Interviewer: The target is the Mic1 domain of human Regulator of MON1-CCZ1 complex: KKEMPHKFVIAVLMEYIRSLNQFQIAVQHYLHELVIKTLVQHNLFYMLHQFLQYHVLSDSKPLACLLLSLESFYPPAHQLSLDMLKRLSTANDEIVEVLLSKHQVLAALRFIRGIGGHDNISARKFLDAAKQTEDNMLFYTIFRFFEQRNQRLRGSPNFTPGEHCEE

The starting binder is this nanobody: QVQLQESGGGLVQPGGSLRLSCAASGFTIISYVMSWVRQAPGEGREWVSYILVLSGETYYADSVKGRFTIARDNVKNTLYLLMDSLKSDDTAVYYCARTLFFLLGGIPLSDIDVWGQGTQVTVSS

The predicted pose of the binder on its target:
Amino acid sequence: KKEMPHKFVIAVLMEYIRSLNQFQIAVQHYLHELVIKTLVQHNLFYMLHQFLQYHVLSDSKPLACLLLSLESFYPPAHQLSLDMLKRLSTANDEIVEVLLSKHQVLAALRFIRGIGGHDNISARKFLDAAKQTEDNMLFYTIFRFFEQRNQRLRGSPNFTPGEHCEE
Amino acid sequence: QVQLQESGGGLVQPGGSLRLSCAASGFTIISYVMSWVRQAPGEGREWVSYILVLSGETYYADSVKGRFTIARDNVKNTLYLLMDSLKSDDTAVYYCARTLFFLLGGIPLSDIDVWGQGTQVTVSS
Repeated sequence: KKEMPHKFVIAVLMEYIRSLNQFQIAVQHYLHELVIKTLVQHNLFYMLHQFLQYHVLSDSKPLACLLLSLESFYPPAHQLSLDMLKRLSTANDEIVEVLLSKHQVLAALRFIRGIGGHDNISARKFLDAAKQTEDNMLFYTIFRFFEQRNQRLRGSPNFTPGEHCEE
Repeated sequence: QVQLQESGGGLVQPGGSLRLSCAASGFTIISYVMSWVRQAPGEGREWVSYILVLSGETYYADSVKGRFTIARDNVKNTLYLLMDSLKSDDTAVYYCARTLFFLLGGIPLSDIDVWGQGTQVTVSS
């Protein structure tokens, strides 16, 4: 029923999800989305935040994408989405794309340095994002970082000038 | 100001192809789920396809699966719908849309928060 109390619907859905997890049955995305949609429709963002913070809903890239789209209604959803992507360990490229799309170029650089992947990252993506900020000092900083990387890599058998060098 | 502007529609013969474009302004599409919805003459609006822009994962209605391809260009902030093997039943106004929620079998139209103006696609001999 549309008239069914939303808190009862949420409770039933969460009991179903808990049961599936207990028996190691994969929880399909539509169940996670139905819970989140119900919470958002009734402005229960505190409860949504608690469910995500305590990992009641299983992490996935589709769920992280859904959370990212909620940022306009609930700004903390941005960080909740990034935190979920970080826990997945297979979503590092997505994290970089989100940070660059929000013009957080230095945060993206710090992230890839922290995971040790900066030698394999396209300088062009970072330089393009830095250019979009119209901050010449940021652009120069990013340019110098990748210039130094390319100097370290020139003797590497895998070095490809166009792929690693930029500008 | 958030806007979506479609283009690329037109008249085409059965079996032909078209590429629709949707330019987004006022937001970046990479943060969202983007979709195509169509409305045939005298019919309600029907979901066609959506893409999780960040991950690139795509979903299609059964009526278009195998014939249509949704794509995006994050640098141009543009969504595409590549339509092949067009049939007369594909005649419709095609809308680009930004969606908040999605189900694997489709998108409830009430979950769409931004609509484009639409572009007409006509398939006739």

Where do they meet?

Designer: On a helical surface of the target. Numbering each chain sequentially, without an antibody scheme, the binder's CDR1 loop lies against target Leu68, Ser69, Glu97 and Ser101. CDR2 sets Leu54 against target Cys65, Leu85 and Glu94. CDR3 contributes a hydrophobic stretch, Leu100 to Leu103, and a salt bridge from Asp111 to target Lys37. Every structure and outcome here is computed, and none is measured.

Interviewer: What comes of methionine in place of Leu52, with lysine in place of Phe102?

Designer: Computed binding holds level, so neither is kept. Binder position 52 has no stable contact either way. Phe102 rests against target His29 and Pro62 and makes a backbone hydrogen bond to Glu33, whereas lysine only grazes Glu33. The salt bridge also goes, but new contacts, including binder Tyr32 bonding to target Ser72, may compensate.

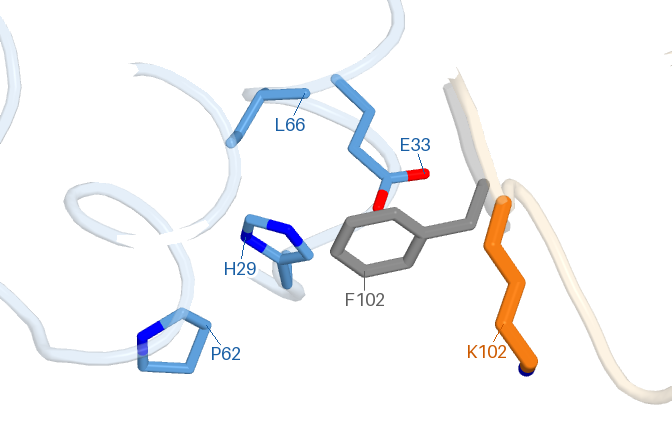
Lysine (orange) in place of binder Phe102 (gray), with target His29, Glu33, Pro62 and Leu66 in blue. In every panel, a dashed line is a polar contact in that particular model; the text goes by what most predictions agree on, which may be fewer bonds.

Interviewer: And proline in place of Leu100?

Designer: Computed binding goes down. Leucine touches target Phe73 and makes a backbone hydrogen bond to Ser69. Proline does neither, and the binder shifts. Its rigid ring, with no amide hydrogen, probably distorts this part of CDR3.

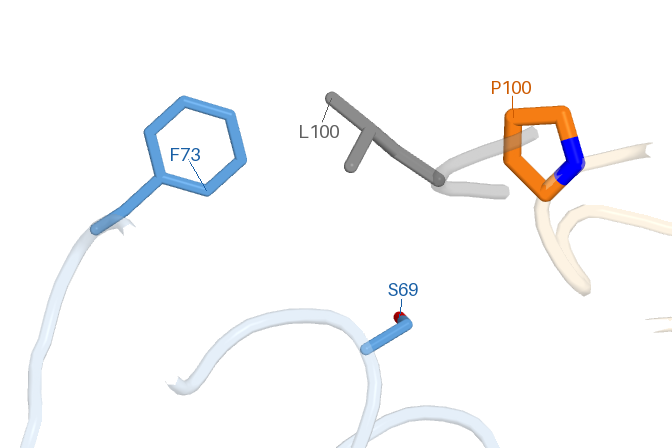
Proline in place of binder Leu100, with target Ser69 and Phe73.

Interviewer: What about histidine in place of Ile30?

Designer: That sends computed binding sharply down. Isoleucine sits against target Glu97 and Ser101, while with histidine the binder has no reliable placement. The ring may fit poorly there, though no contacts are available to confirm it.

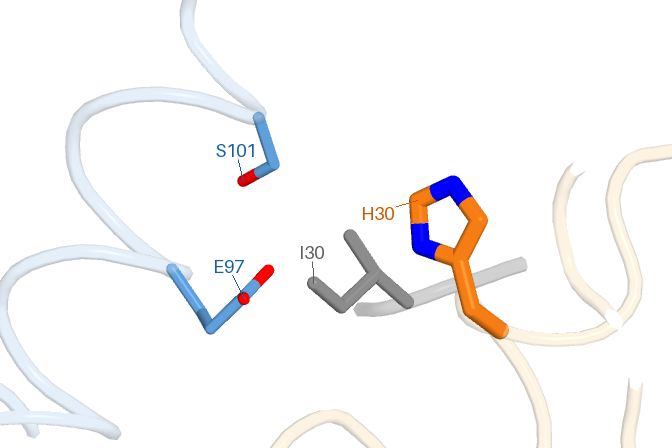
Histidine in place of binder Ile30, with target Glu97 and Ser101.

Interviewer: Suppose methionine in place of Leu52 comes with lysine in place of Gly106?

Designer: Computed binding is about the same, and both are dropped. Neither position holds the target before or after. Elsewhere, binder Tyr32 gains hydrogen bonds to target Ser69 and Ser72 while the salt bridge disappears, perhaps an even trade.

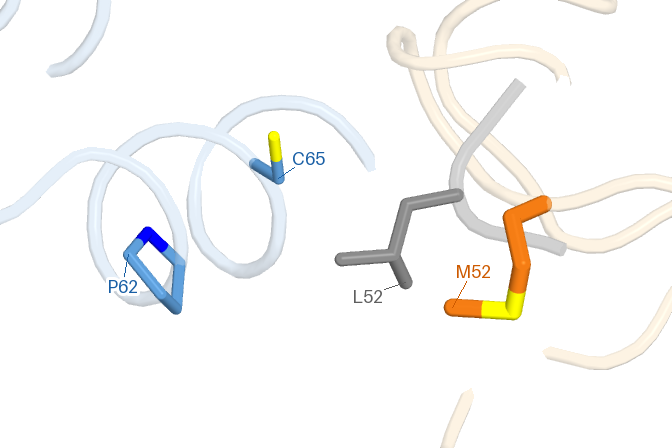
Methionine in place of binder Leu52, with target Pro62 and Cys65.

Interviewer: And lysine in place of Gly106, with asparagine in place of Pro108?

Designer: There is no real change in computed binding, so the starting sequence remains the working design. Both CDR3 positions lack lasting target contact, with old or new side chains, which may be why they accept polar replacements.

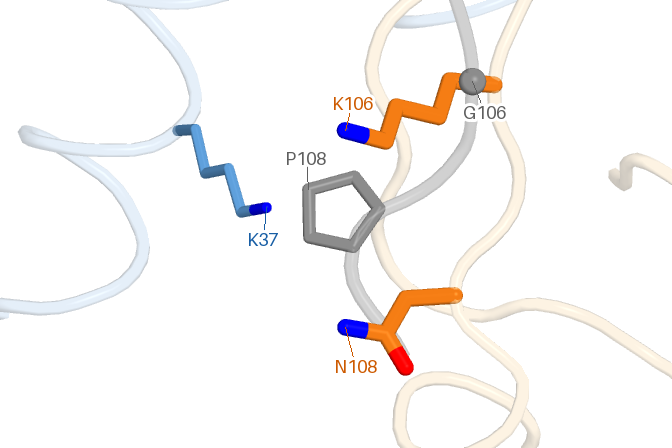
Asparagine in place of binder Pro108 and lysine in place of Gly106, with target Lys37.

Interviewer: What does threonine in place of Ser55 do?

Designer: Computed binding goes up, and this becomes the working design. Serine at this CDR2 position only brushes target Glu94, but threonine settles against both Lys61 and Glu94. It keeps the hydroxyl and adds a methyl group, which plausibly fills space beside the carbon stems of those charged side chains.

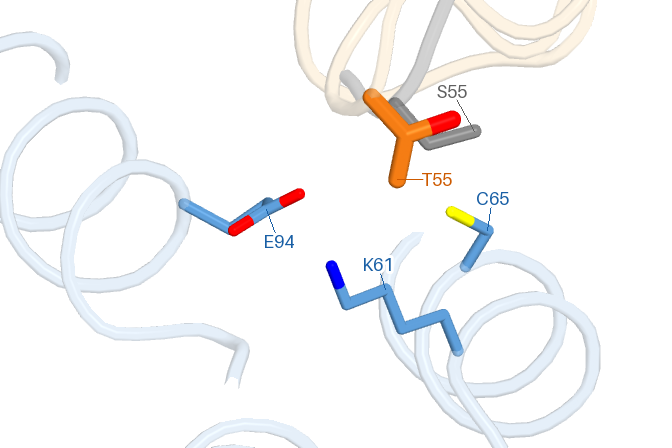
Threonine in place of binder Ser55, with target Lys61, Cys65 and Glu94.

Interviewer: How about lysine in place of Tyr32, with proline in place of Leu104?

Designer: Computed binding stays put, and neither is adopted. Tyrosine's packing against target Ser69 gives way to glancing contacts with Leu68, Ser69 and Ser72, and proline loses leucine's contact with target His29. Those original contacts appear dispensable here.

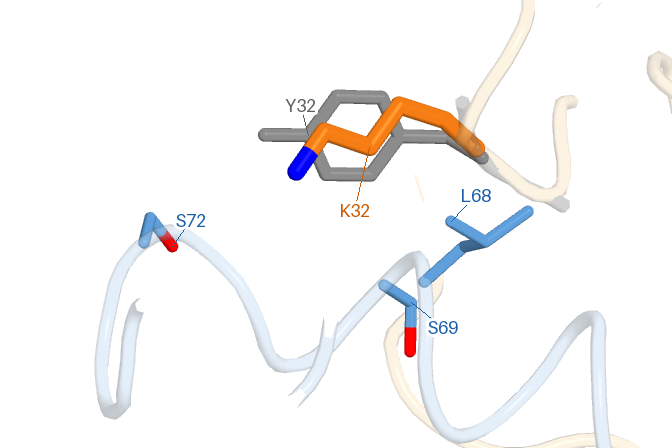
Lysine in place of binder Tyr32, with target Leu68, Ser69 and Ser72.

Interviewer: What follows from tryptophan in place of Leu52 and phenylalanine in place of Leu54?

Designer: A large drop in computed binding, with no dependable pose. In the working design, Leu52 skims target Cys65, while Leu54 nestles among target Cys65, Leu68, Leu85, Glu94 and Val98. Aromatic rings may be too bulky for this largely hydrophobic patch, but either edit could be responsible.

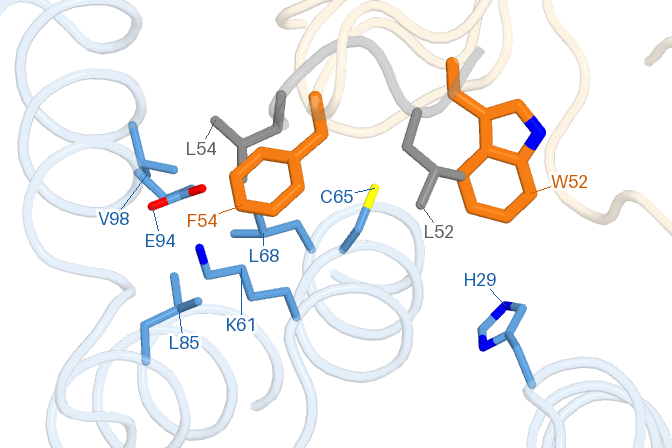
Phenylalanine in place of binder Leu54 and tryptophan in place of Leu52, with target residues including Cys65, Leu68, Leu85, Glu94 and Val98.

Interviewer: And serine in place of Leu103?

Designer: Computed binding hardly moves, so leucine stays. It has only a light touch on target Tyr30 and Glu33, which serine gives up, while binder Ser31 gains hydrogen bonds to target Glu71 and Lys102. This leucine seems to contribute little.

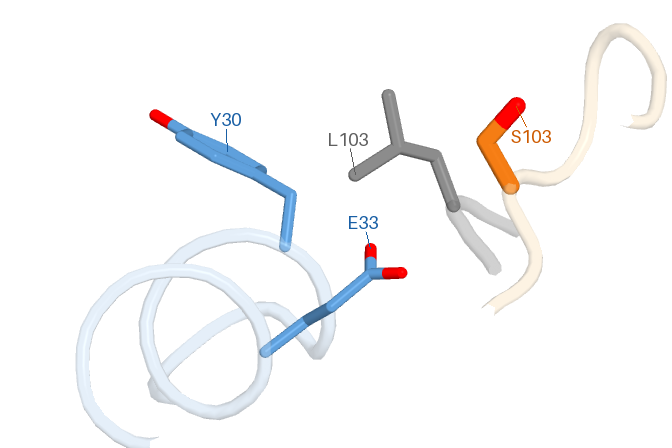
Serine in place of binder Leu103, with target Tyr30 and Glu33.

Interviewer: What of serine in place of Thr55, alongside asparagine in place of Thr99?

Designer: The pair leaves computed binding about level and is not kept. Serine loses target Lys61 and loosens against Glu94, and binder position 99 has no firm contact either way. Gains elsewhere, such as binder Thr28 against target Ser101, might offset the loss.

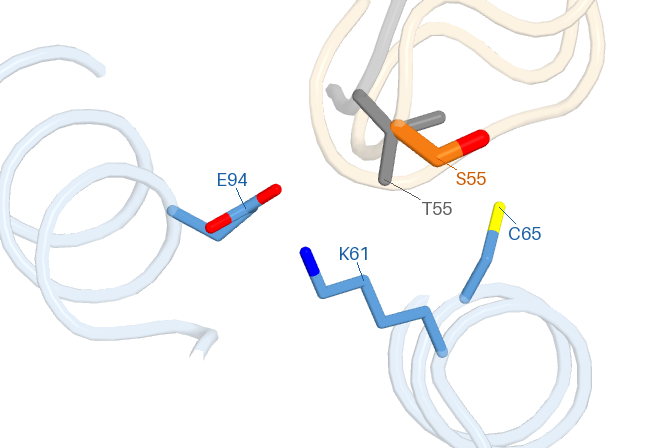
Serine in place of binder Thr55, with target Lys61, Cys65 and Glu94.

Interviewer: How does methionine in place of Leu100 fare?

Designer: Computed binding is essentially unchanged, and leucine remains. Methionine, also hydrophobic, preserves the contact with target Phe73 and adds packing and a backbone hydrogen bond at Ser69. Extra contacts do not necessarily make a better design.

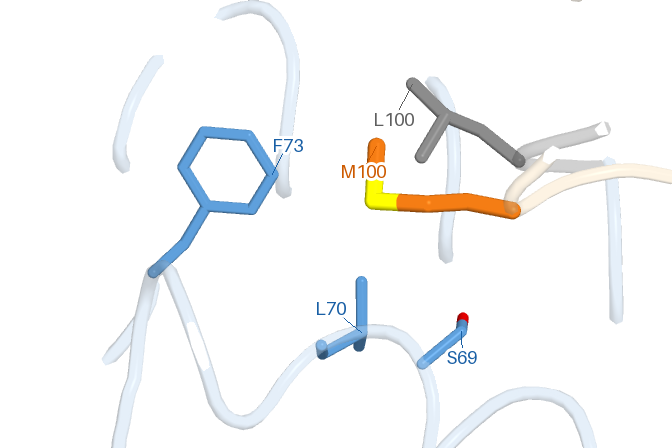
Methionine in place of binder Leu100, with target Ser69, Leu70 and Phe73.

Interviewer: And valine in place of Thr99, plus valine in place of Ile107?

Designer: Together they take computed binding up, and both enter the working design. Neither CDR3 position steadily touches the target before or after, so contacts don't explain it. An effect on loop shape is possible, and neither edit can be credited alone.

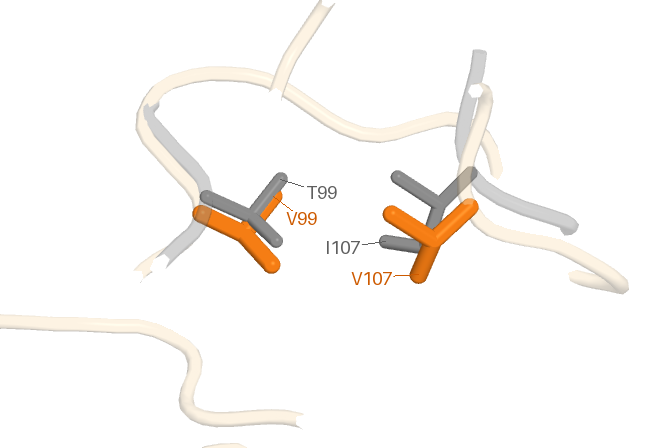
Valine in place of binder Thr99 and valine in place of Ile107, with no target residue near enough to draw.

Interviewer: What happens with serine in place of Thr55 and methionine in place of Leu100?

Designer: Computed binding goes down. Methionine retains target Phe73 and adds a backbone hydrogen bond to Ser69. Serine, though, exchanges threonine's fit against target Lys61 and Glu94 for faint contact with Cys65 and Glu94. Binder Phe102 also loses its hold on target His29 and Glu33.

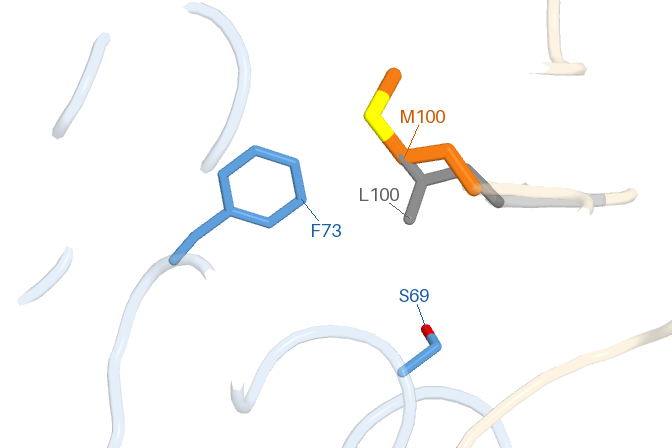
Methionine in place of binder Leu100, with target Ser69 and Phe73.

Interviewer: And methionine in place of Leu100 alone, in this working design?

Designer: Computed binding is steady, so the edit is left out. Either side chain lies against target Phe73. That points to serine at binder position 55 as the likely cause of the preceding decline.

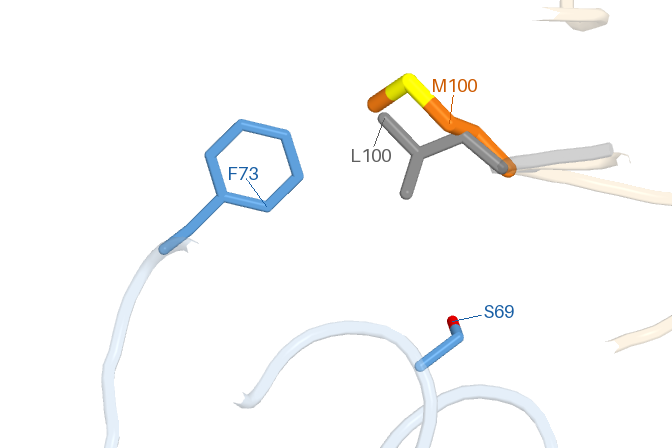
Methionine in place of binder Leu100, shown with target Ser69 and Phe73.

Interviewer: What about arginine in place of Leu54?

Designer: Computed binding goes far down, and no trustworthy pose remains. Leucine fits against target Cys65, Glu94 and Val98. Although Glu94 could offer an opposite charge, the patch apparently needs a compact nonpolar group, and burying a long, charged arginine would be costly.

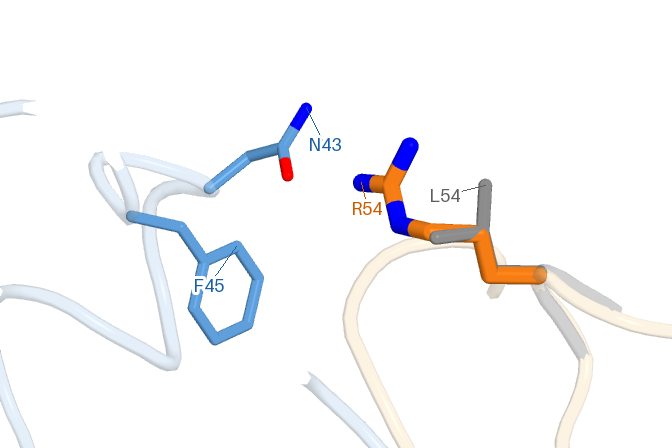
Arginine in place of binder Leu54, with the old binder laid onto the new pose and target Asn43 and Phe45 drawn.

Interviewer: And asparagine in place of Phe102?

Designer: This brings computed binding down. The packing against target His29 and the backbone hydrogen bond to Glu33 dwindle to a slight touch on Glu33. The binder shifts, and its Leu52 leaves target Pro62 and Cys65. Lysine was tolerated here in an earlier paired edit, so a ring may not be essential, but asparagine may offer too little carbon surface.

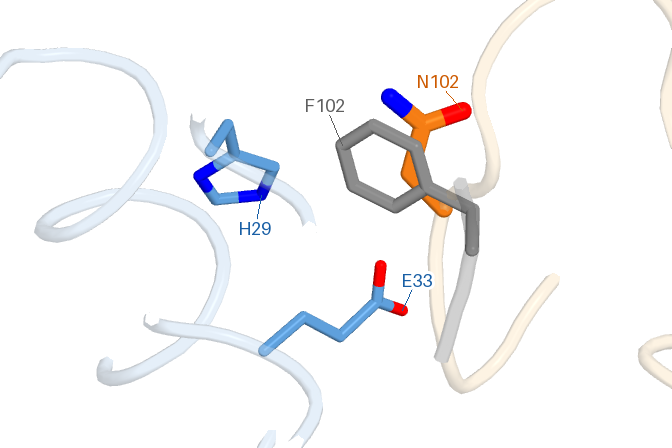
Asparagine in place of binder Phe102, with target His29 and Glu33.

Interviewer: What comes of leucine in place of Ile30, with glutamate in place of Asp113?

Designer: Computed binding goes up, and the working design takes both. Leucine keeps target Glu97 but lets go of Ser101. The longer glutamate just reaches target Phe73, where aspartate had no stable contact. These small differences don't clearly explain the gain or show which edit matters.

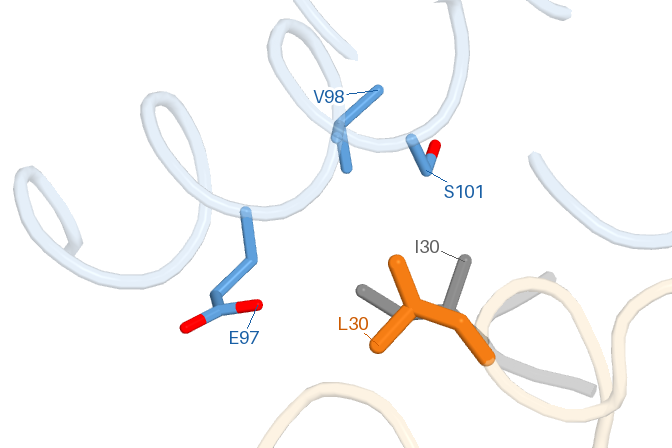
Leucine in place of binder Ile30, with target Glu97, Val98 and Ser101.

Interviewer: How about serine in place of Thr55, with aspartate in place of Glu113?

Designer: Down goes computed binding, so both reversions are discarded. Serine again gives up the close fit against target Lys61 and Glu94, and aspartate falls short of target Phe73. This agrees with threonine being useful, though the two effects aren't separated.

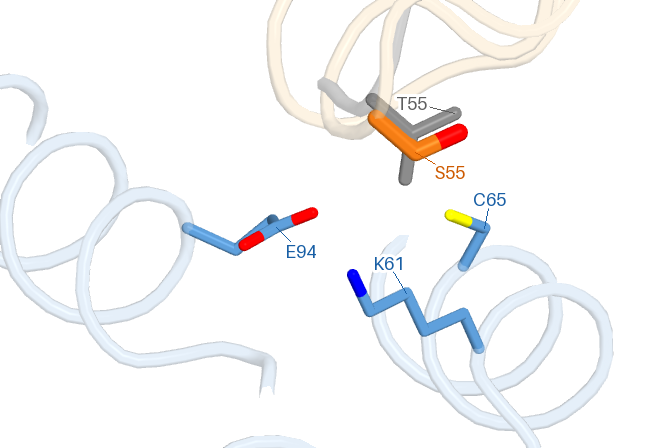
Serine in place of binder Thr55, with target Lys61, Cys65 and Glu94.

Interviewer: And asparagine in place of Leu30, with histidine in place of Tyr32?

Designer: Computed binding is much the same, and neither is retained. Asparagine replaces leucine's packing against target Glu97 with a hydrogen bond to its backbone, and also touches target Ser101. Histidine rests on target Ser69 as tyrosine does. Binder position 30 thus seems able to take a polar residue of roughly leucine's size.

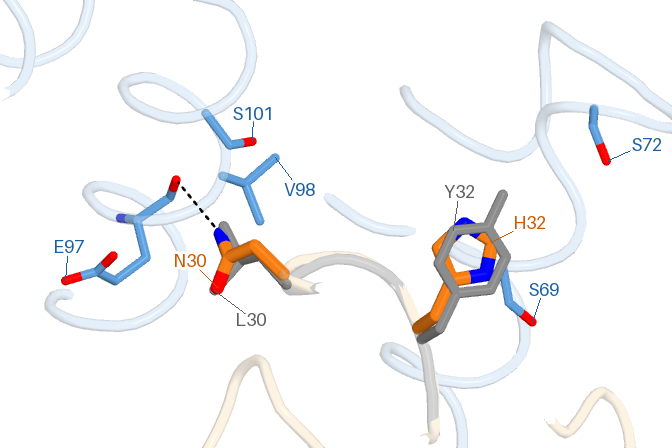
Asparagine in place of binder Leu30 and histidine in place of Tyr32, with target Ser69, Ser72, Glu97, Val98 and Ser101.

Interviewer: Which design is best overall?

Designer: The one carrying Leu30, Thr55, Val99, Val107 and Glu113: QVQLQESGGGLVQPGGSLRLSCAASGFTILSYVMSWVRQAPGEGREWVSYILVLTGETYYADSVKGRFTIARDNVKNTLYLLMDSLKSDDTAVYYCARVLFFLLGGVPLSDIEVWGQGTQVTVSS

Its computed binding is far above that of the start, and its predicted interface is moderately confident.

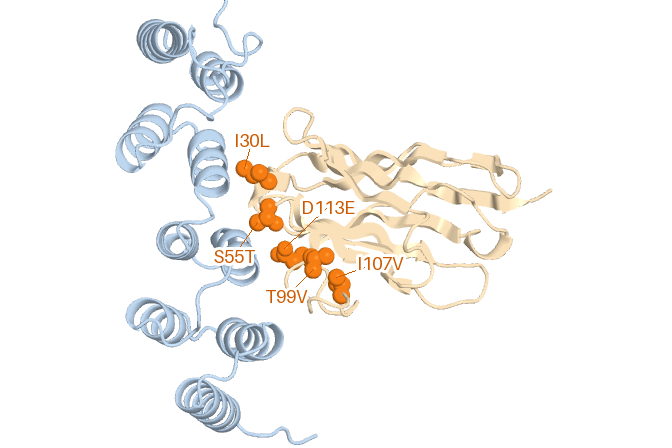
The whole final complex, with the target pale blue, the binder pale orange and side chains that differ from the start as orange spheres.

Interviewer: So what does this target want from a binder?

Designer: In CDR2, the predictions favor compact side chains: Leu52 against target Pro62 and Cys65, Leu54 against target Cys65, Glu94 and Val98, and Thr55 against target Lys61 and Glu94. That threonine is the only gain traced to a single edit.

In CDR3, they favor a hydrophobic stretch. Leucine or methionine at 100 covers target Phe73. Phe101, never varied, spans target Glu33, Ile36, Lys37, Val40 and Leu66. Phe102 lies against target His29, Pro62 and Leu66, with backbone hydrogen bonds to His29 and Glu33. Binder Asp111 pairs with target Lys37, though it also sits near the like charge of Glu33.

They also favor two binder pairs, Val99 with Val107 and Leu30 with Glu113, for reasons the contacts leave open. They count against histidine at binder position 30, arginine at 54, aromatic rings at 52 and 54 together, proline at 100, asparagine at 102 and, in most settings, serine at 55.